# Side-chain replacements in an antibody Fv directed at the phosphomevalonate dehydratase small subunit

The surface that this antibody Fv covers on the phosphomevalonate dehydratase small subunit comprises a largely nonpolar helix face, a neighbouring strand, and loops bearing both acidic and basic side chains. All structures and binding effects here are model predictions, and experiments might show otherwise.

Target sequence: MIECRNISKGKAEGELIVSDEAISFLGGVDPETGVVIDPNHELKGQSIKDKILFIPGGKGSTVGSYVIFQMMKNNTAPKAIICLKAEPIIATGAIMSDIPMVDSPSSVEELVNGQMVEVDSDNGKIEIL

Starting design: VH: EVKLHQSGAELVNPGASVKISCKAPGYTLIDLDMEWVKQRPGHGLEWIGEIWLLIDSINYNEKFKDKATFTADTSSNTAYMQLSSLTSDDSAVYYCAKDQFEYWGQGTTVTVSS VL: DIELTQSPSSMYASLGERVTITCKASQDVYKLLNWFQQKPGKSPKTLIYHSKDLQDGVPSRFSGSGSGQDYSLIISSLEFEDMGIYYCLQNPYTPPTFGGGTKLELK

Co-folded model of the target and the binder:
Amino acid sequence: MIECRNISKGKAEGELIVSDEAISFLGGVDPETGVVIDPNHELKGQSIKDKILFIPGGKGSTVGSYVIFQMMKNNTAPKAIICLKAEPIIATGAIMSDIPMVDSPSSVEELVNGQMVEVDSDNGKIEIL
Amino acid sequence: EVKLHQSGAELVNPGASVKISCKAPGYTLIDLDMEWVKQRPGHGLEWIGEIWLLIDSINYNEKFKDKATFTADTSSNTAYMQLSSLTSDDSAVYYCAKDQFEYWGQGTTVTVSS
Amino acid sequence: DIELTQSPSSMYASLGERVTITCKASQDVYKLLNWFQQKPGKSPKTLIYHSKDLQDGVPSRFSGSGSGQDYSLIISSLEFEDMGIYYCLQNPYTPPTFGGGTKLELK
Repeated sequence: MIECRNISKGKAEGELIVSDEAISFLGGVDPETGVVIDPNHELKGQSIKDKILFIPGGKGSTVGSYVIFQMMKNNTAPKAIICLKAEPIIATGAIMSDIPMVDSPSSVEELVNGQMVEVDSDNGKIEIL
Repeated sequence: EVKLHQSGAELVNPGASVKISCKAPGYTLIDLDMEWVKQRPGHGLEWIGEIWLLIDSINYNEKFKDKATFTADTSSNTAYMQLSSLTSDDSAVYYCAKDQFEYWGQGTTVTVSS
Repeated sequence: DIELTQSPSSMYASLGERVTITCKASQDVYKLLNWFQQKPGKSPKTLIYHSKDLQDGVPSRFSGSGSGQDYSLIISSLEFEDMGIYYCLQNPYTPPTFGGGTKLELK
């Protein structure tokens, strides 16, 4: 059981998709498909739709929260977001879109790509399933 | 361009308190987040803490937990840091910073008299 | 706390010279490492964020690179206006921490 900070309320479970590179939602993710389109990002060509996204943080402009909202409207958003340090733009997007989001996990060693996890932002916990 | 405007320099007596203001531009009150940093010669730059109103979070560096207190006024888009029980070790330049250190205020010099 | 070790602590360089400043973190900071310039009497100014991304308005002679624990700031051709102190910062871990600074002086 991993402790974390509540950023956006909710609870979700799913498969982790993990990167050690920050994601720019504006220009870096296609909101129609959920596919990472940033040519320089290690996840290029992979979809974050319905995954539990674990990234160090986000980057980009205030418009990035709109992209996250578009993804929610298109059913292409991640089920939850885990960050090391939540960026205000991504946090705003997650809150507006009712996407569970946490940061500051007490341990990161168990959060490996493909692992099934439950994110419980309401209780500040991540569980390996 | 983001411009953070801090209150002016302070000359204060030991044991007193001082309150530094940092006014952020913009009209989005729920987005007020602010970092605070101390700079002294020989001690470099030290993070004091952050206030992030969107998630109702105030987080202090343990080192400054009994020294600093953060507040904010969303109507004026202004963050405040109060430093209490001042000693000569508190003489420094204090900065506010926004968007995870991307934009910095001009600094506020606090001088604690002997 | 994450320690950031900058090298060198100070240096002299000539106009037009290529300058490299390094920052070593005590653990992986996932490219969430920023570089700042502070001129005498002024506040820090962001140069590079996320290891390699140039802040708007910063001259293209500045660049950054690195991953894991090892990061570099590069000035391709030194200008007079580049004199000052350079700091690195890691932000993914609380508390955010700064390197000790690198003072760059004209030879």

H: and L: mark the binder's heavy and light chains, each numbered sequentially; unprefixed residues belong to the target. Initially, the heavy chain covers the helix from P88 to I95 and the strand at R5 and I7, while the light chain meets E21, P56, K59 and L84. Each mutant is made from, and compared with, the best design so far, called the working design.

## Mutant 1

H:E50A removes salt bridges to R5 and K85, and H:L54M alters a contact with T92 and I95. H:Q100L replaces a hydrogen-bond partner of the A86 backbone, and L:L32R a leucine resting on P56. Together they are predicted to impair binding severely. No reliable pose emerges; lost polar pairings and a charge beside nonpolar surface may both contribute.

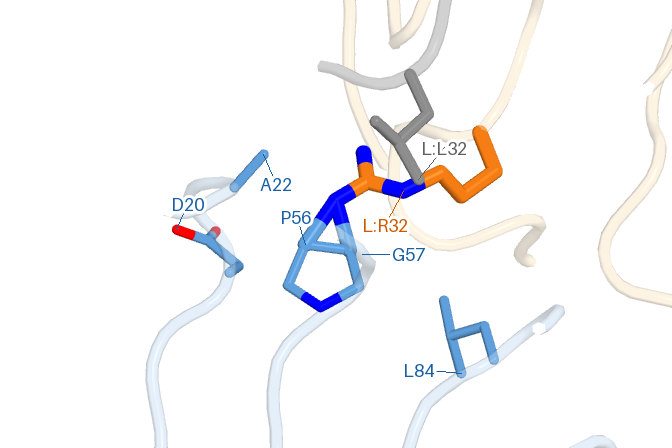
L:L32R is shown near P56 and L84, with the old side chain gray, the new one orange and target residues blue. These views use one predicted model apiece and draw its polar contacts as dashes; the text follows the consensus of the predictions, so the two can differ.

## Mutant 2

H:L54Y enlarges the leucine against T92 and I95, while L:H50M replaces a histidine touching K59. The pair is predicted to be strongly deleterious. The Fv cannot be placed with confidence, perhaps because tyrosine crowds the helix.

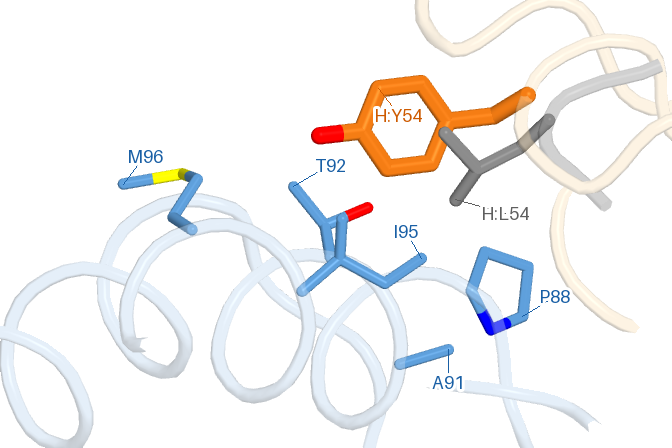
H:L54Y is shown beside A91, T92 and I95.

## Mutant 3

H:E50W replaces the glutamate bridging R5 and K85, and L:Y30I the ring against P56 and L84. A large loss of binding is predicted. The pose is uncertain, but a bulky, uncharged indole seems a poor partner for two basic residues.

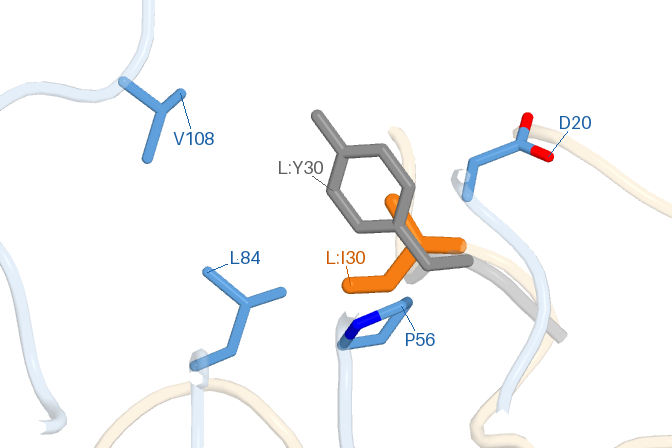
L:Y30I is overlaid on the working design's pose, near P56 and L84.

## Mutant 4

H:D33T changes an aspartate touching P88, and L:Y30R the tyrosine on P56 and L84. This mutant is predicted to improve binding and becomes the working design. L:R30 keeps the L84 contact and forms a salt bridge with D20, while H:T33 and now H:D99 touch P88. Arginine plausibly suits this border between acidic and nonpolar surface, although removing a charge beside P88 may also help.

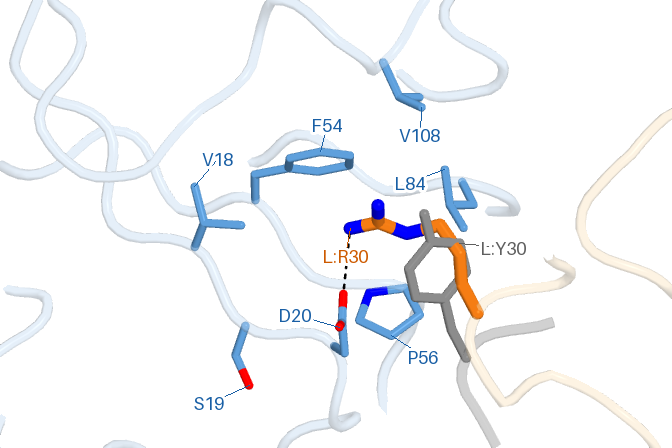
L:Y30R is shown with D20, P56 and L84.

## Mutant 5

H:T33K, H:I55S and L:L32I alter contacts with P88, I7 and the P56–L84 patch, respectively; L:Y49F changes a framework residue grazing K59. The set is predicted to impair binding greatly. No dependable pose results, possibly because lysine fits poorly against proline and serine covers little of I7.

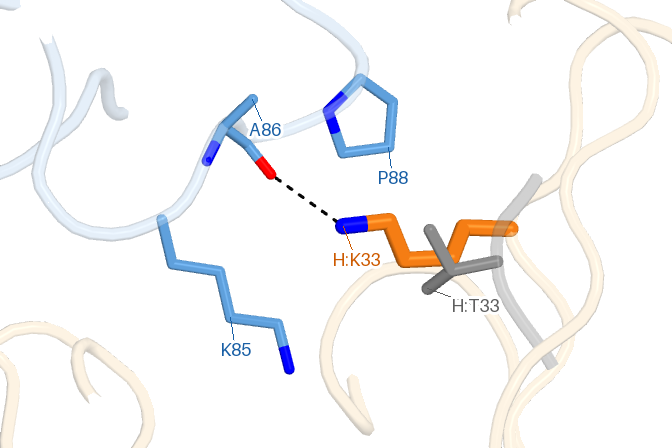
H:T33K is shown near K85, A86 and P88.

## Mutant 6

L:R30L removes the arginine paired with D20, and L:Y93I a ring at the edge of L84. The combination is predicted to be deleterious. L:L30 lies against L84 and V108, and L:I93 makes no lasting contact. L:K31 takes up a salt bridge to D20, apparently without making good the loss.

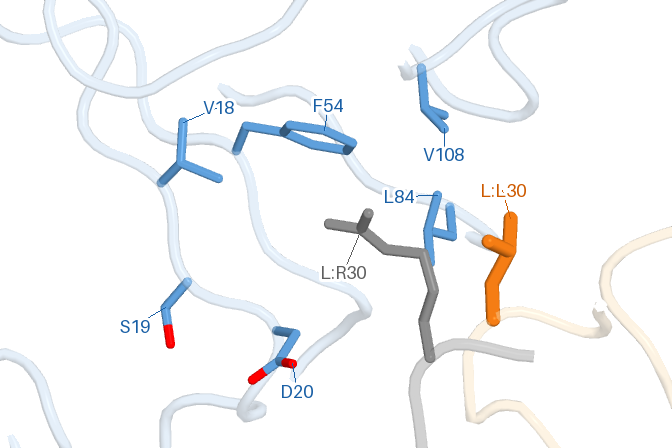
L:R30L is shown with D20, L84 and V108.

## Mutant 7

H:W52F shrinks the ring over A86, P88 and A91, and L:H50W replaces a histidine now hydrogen-bonded to E87. H:D31E and L:T94V alter marginal contacts with P88 and K85. Binding is predicted to be greatly impaired. H:F52 retains only P88, while L:W50 spreads across A22, P56, G57 and K59. Both the hydrogen bond and H:Q100's contact with E87 disappear, which may leave that acid poorly accommodated.

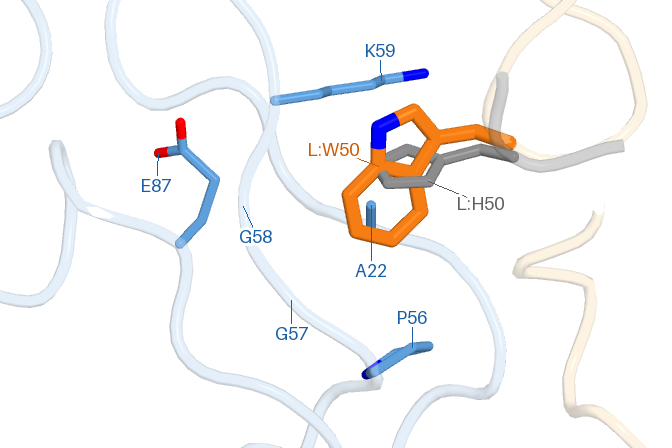
L:H50W is shown among A22, P56, K59 and E87.

## Mutant 8

H:I55R replaces the isoleucine on I7, and L:K31L the lysine paired with E21. These replacements are predicted to be highly deleterious. The complex has no well-defined arrangement; repulsion from nearby R5 and the missing salt bridge are both plausible causes.

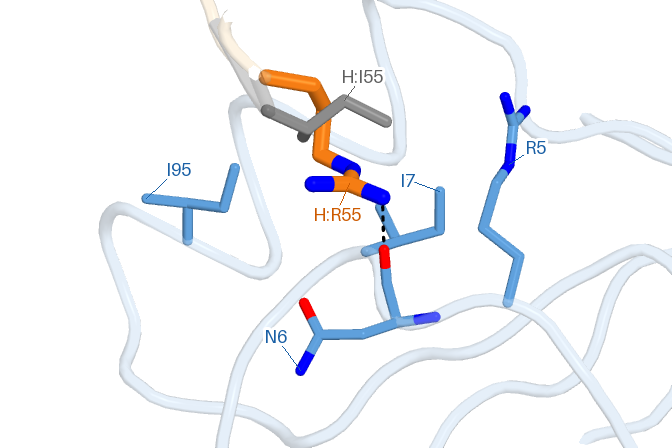
H:I55R is shown near R5, I7 and I95.

## Mutant 9

L:R30Y restores tyrosine in place of D20's partner, and L:T94P changes a residue skimming K85. The mutant is predicted to impair binding. L:Y30 touches P56, L84 and V108, L:K31 pairs with D20, and L:P94 has no stable contact. Broader nonpolar coverage seems not to compensate for arginine, though proline could also disturb its loop.

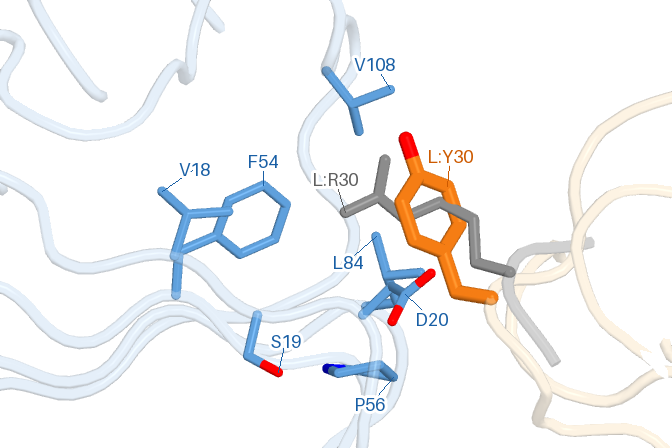
L:R30Y is shown with D20, P56, L84 and V108.

## Mutant 10

L:R30E reverses the charge facing D20. It comes with H:I55A at I7, L:L32I at P56 and L84, and L:N91P at the fringe of K85. The predicted effect is severely deleterious. With no trustworthy pose, repulsion from D20 and reduced coverage of I7 remain conjectures.

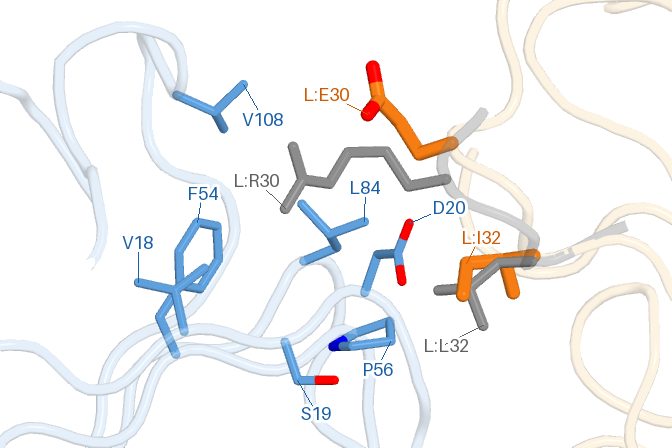
L:R30E and L:L32I are shown near D20, P56 and L84.

## Mutant 11

H:S57H replaces a serine hydrogen-bonded to R5, and L:R30Q neutralizes the partner of D20. This pair is predicted to impair binding. H:H57 preserves the hydrogen bond and adds packing, while L:Q30 touches L84 and V108, leaving D20 to L:K31. Loss of arginine is thus the likelier cause.

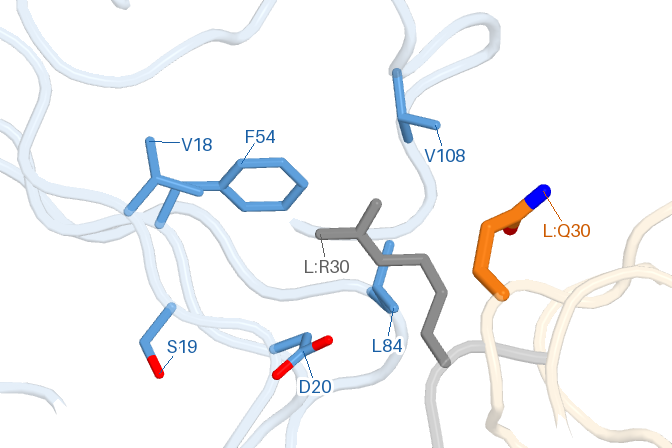
L:R30Q is shown with D20, L84 and V108.

## Mutant 12

In the third light-chain binding loop, L:N91L and L:Y93F alter faint contacts with K85 and L84, L:P92A replaces a proline on L84, and L:P96D one without a regular partner. They are predicted to be beneficial, and all enter the working design. L:D96 forms a salt bridge with K85 and L:F93 reaches V108, while L:L91 and L:A92 only brush the target. H:W52 also gains contact with R5, and L:R30 and L:K31 settle against D20. The new charge pair and aromatic contact are likely contributors, but neither is tested alone.

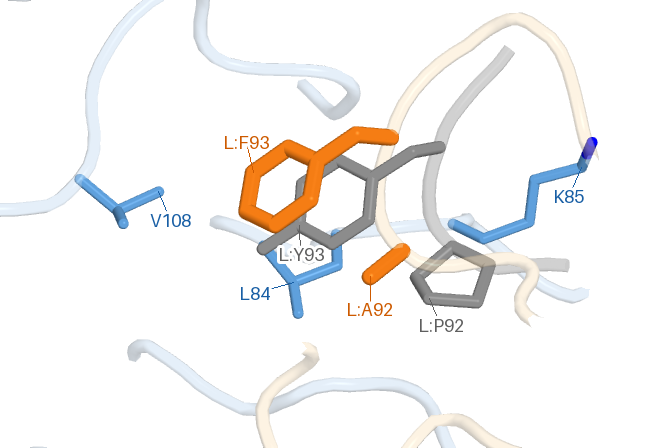
L:P92A and L:Y93F are shown beside L84, K85 and V108.

## Mutant 13

H:W52M removes the ring spanning R5, I7, A86, P88 and A91. L:R30Y and L:D53E change the partners of D20 and K59, and H:T28N lies outside the interface. The result is predicted to be deleterious. L:E53 keeps its salt bridge, but L:Y30 meets only L84 and V108, H:M52 scarcely reaches the target, and H:Q100 loses its hydrogen bond to A86. Both chains probably share the cost.

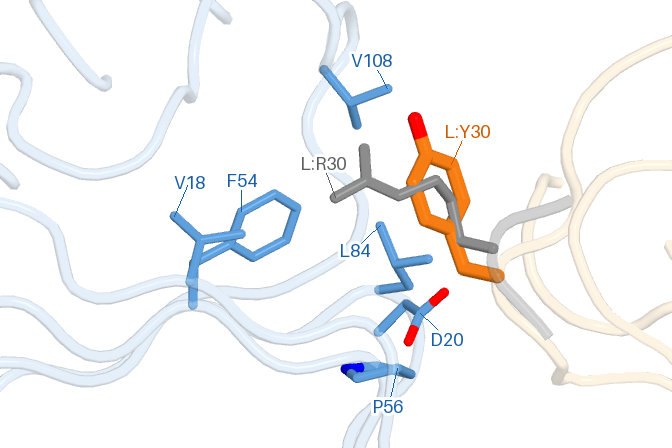
L:R30Y is shown near D20, L84 and V108.

## Mutant 14

H:T28N, away from the target, and L:R30Y, at D20 and L84, recur with H:W52F between strand and helix and L:L91Y at the margin of K85. This combination is predicted to impair binding sharply. L:Y91 touches K85 and hydrogen-bonds to E87, but H:F52 covers only P88 and A91. The L:R30–D20 and H:E50–R5 salt bridges vanish, losses that may outweigh the gains.

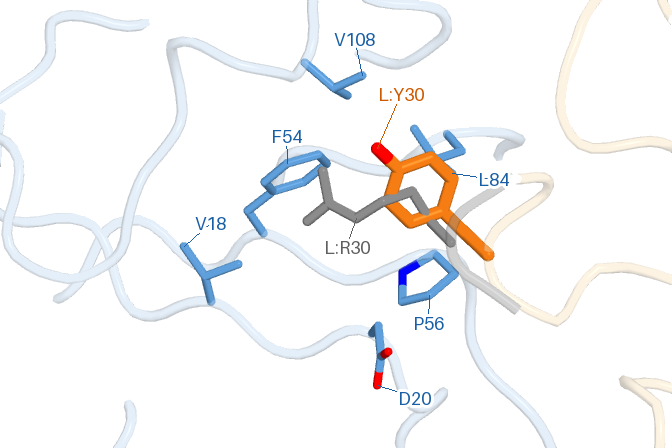
L:R30Y is shown with D20, F54, L84 and V108.

## Mutant 15

H:L32F enlarges a residue with no persistent contact, and L:F93T removes the ring on V108. The replacements are predicted to be deleterious. H:F32 merely grazes P88, L:T93 loses touch with the target, and H:W52 leaves R5 and I7. Threonine is probably too short to reach V108, although the heavy-chain change may also matter.

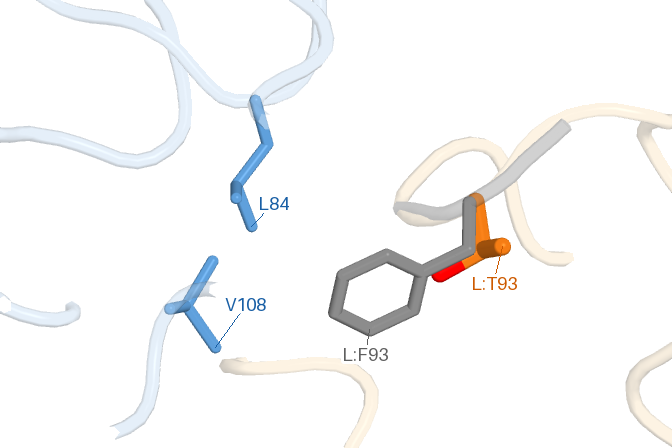
L:F93T is shown beside L84 and V108.

## Mutant 16

H:W52F again reduces the ring between strand and helix, while L:L32F enlarges the leucine on P56 and L84. H:E35D and L:Y49K alter glancing contacts with K85 and K59. The mutant is predicted to improve binding and becomes the working design. L:F32 extends to K85; H:F52 keeps only P88 and A91, which gain contacts from H:T33 and H:L54, respectively. H:D35 and L:K49 have no steady partners, and H:E50 loses its bridge to K85. Fuller packing may explain the gain, but the contacts do not settle this. Given mutants 7 and 14, H:W52F appears tolerable in some combinations rather than helpful in itself.

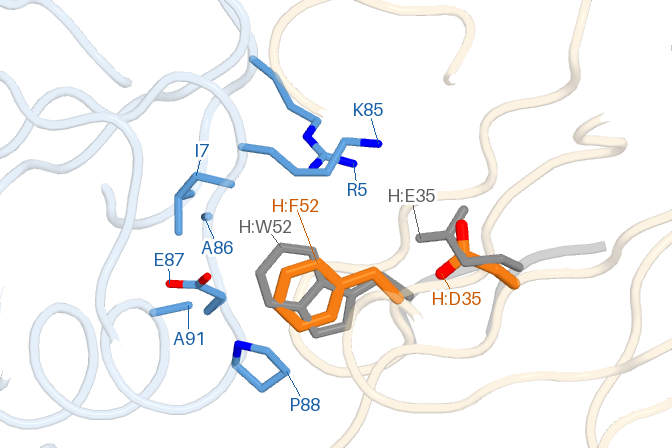
H:W52F and H:E35D are shown with R5, K85, P88 and A91.

## Mutant 17

H:F52Q removes the ring on P88 and A91, and H:S57Q the serine bonded to R5. L:K31M replaces the partner of E21, and L:A92L enlarges a residue just touching L84. Together they are predicted to be strongly deleterious. No convincing pose is found; a polar amide against the helix and the lost salt bridge could each contribute.

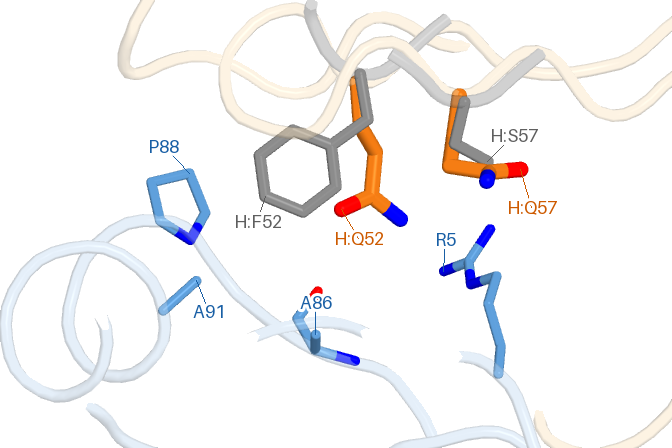
H:F52Q and H:S57Q are shown near R5, P88 and A91.

## The resulting design and the target's preferences

Mutant 16 is the best design overall and is predicted to bind far better than the start. It carries H:D33T, H:E35D, H:W52F, L:Y30R, L:L32F, L:Y49K, L:N91L, L:P92A, L:Y93F and L:P96D.

Final design: VH: EVKLHQSGAELVNPGASVKISCKAPGYTLIDLTMDWVKQRPGHGLEWIGEIFLLIDSINYNEKFKDKATFTADTSSNTAYMQLSSLTSDDSAVYYCAKDQFEYWGQGTTVTVSS VL: DIELTQSPSSMYASLGERVTITCKASQDVRKFLNWFQQKPGKSPKTLIKHSKDLQDGVPSRFSGSGSGQDYSLIISSLEFEDMGIYYCLQLAFTPDTFGGGTKLELK

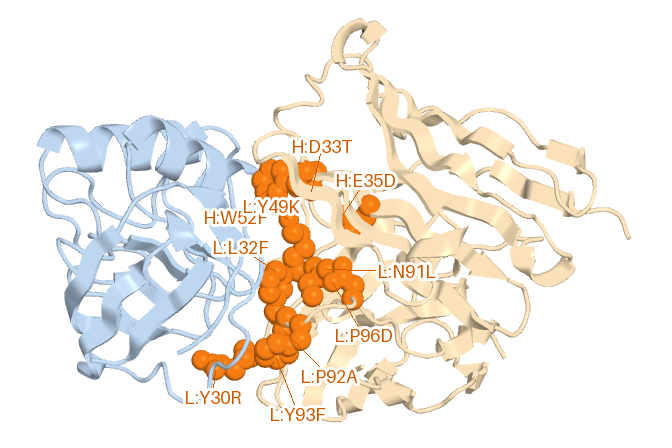
The final complex is shown with the target pale blue, the binder pale orange and side chains that differ from the start as orange spheres.

Because replacements always come in groups, preferences at single positions are inferences. The predictions favor nonpolar cover for the helix and strand: an aromatic ring such as H:F52 over P88 and A91, flanked by compact H:T33, with aliphatic H:L54 at T92 and I95 and H:I55 at I7. On the loops they favor aromatic L:F32 against P56 and L84, and L:F93 against V108.

Around these patches, the favored designs match the target's charges. The most consistent case is L:R30, which pairs with D20 while lying on L84. L:K31 meets E21, and the acids H:E50, L:D53 and L:D96 meet R5, K59 and K85. H:S57 and H:Q100 add hydrogen bonds to R5 and the A86 backbone.

The predictions disfavor combinations that give up the charge of L:R30, L:K31 or H:E50, shrink or charge H:I55, put lysine or tyrosine in place of H:T33 or H:L54, respectively, or remove the rings of H:F52 and L:F93.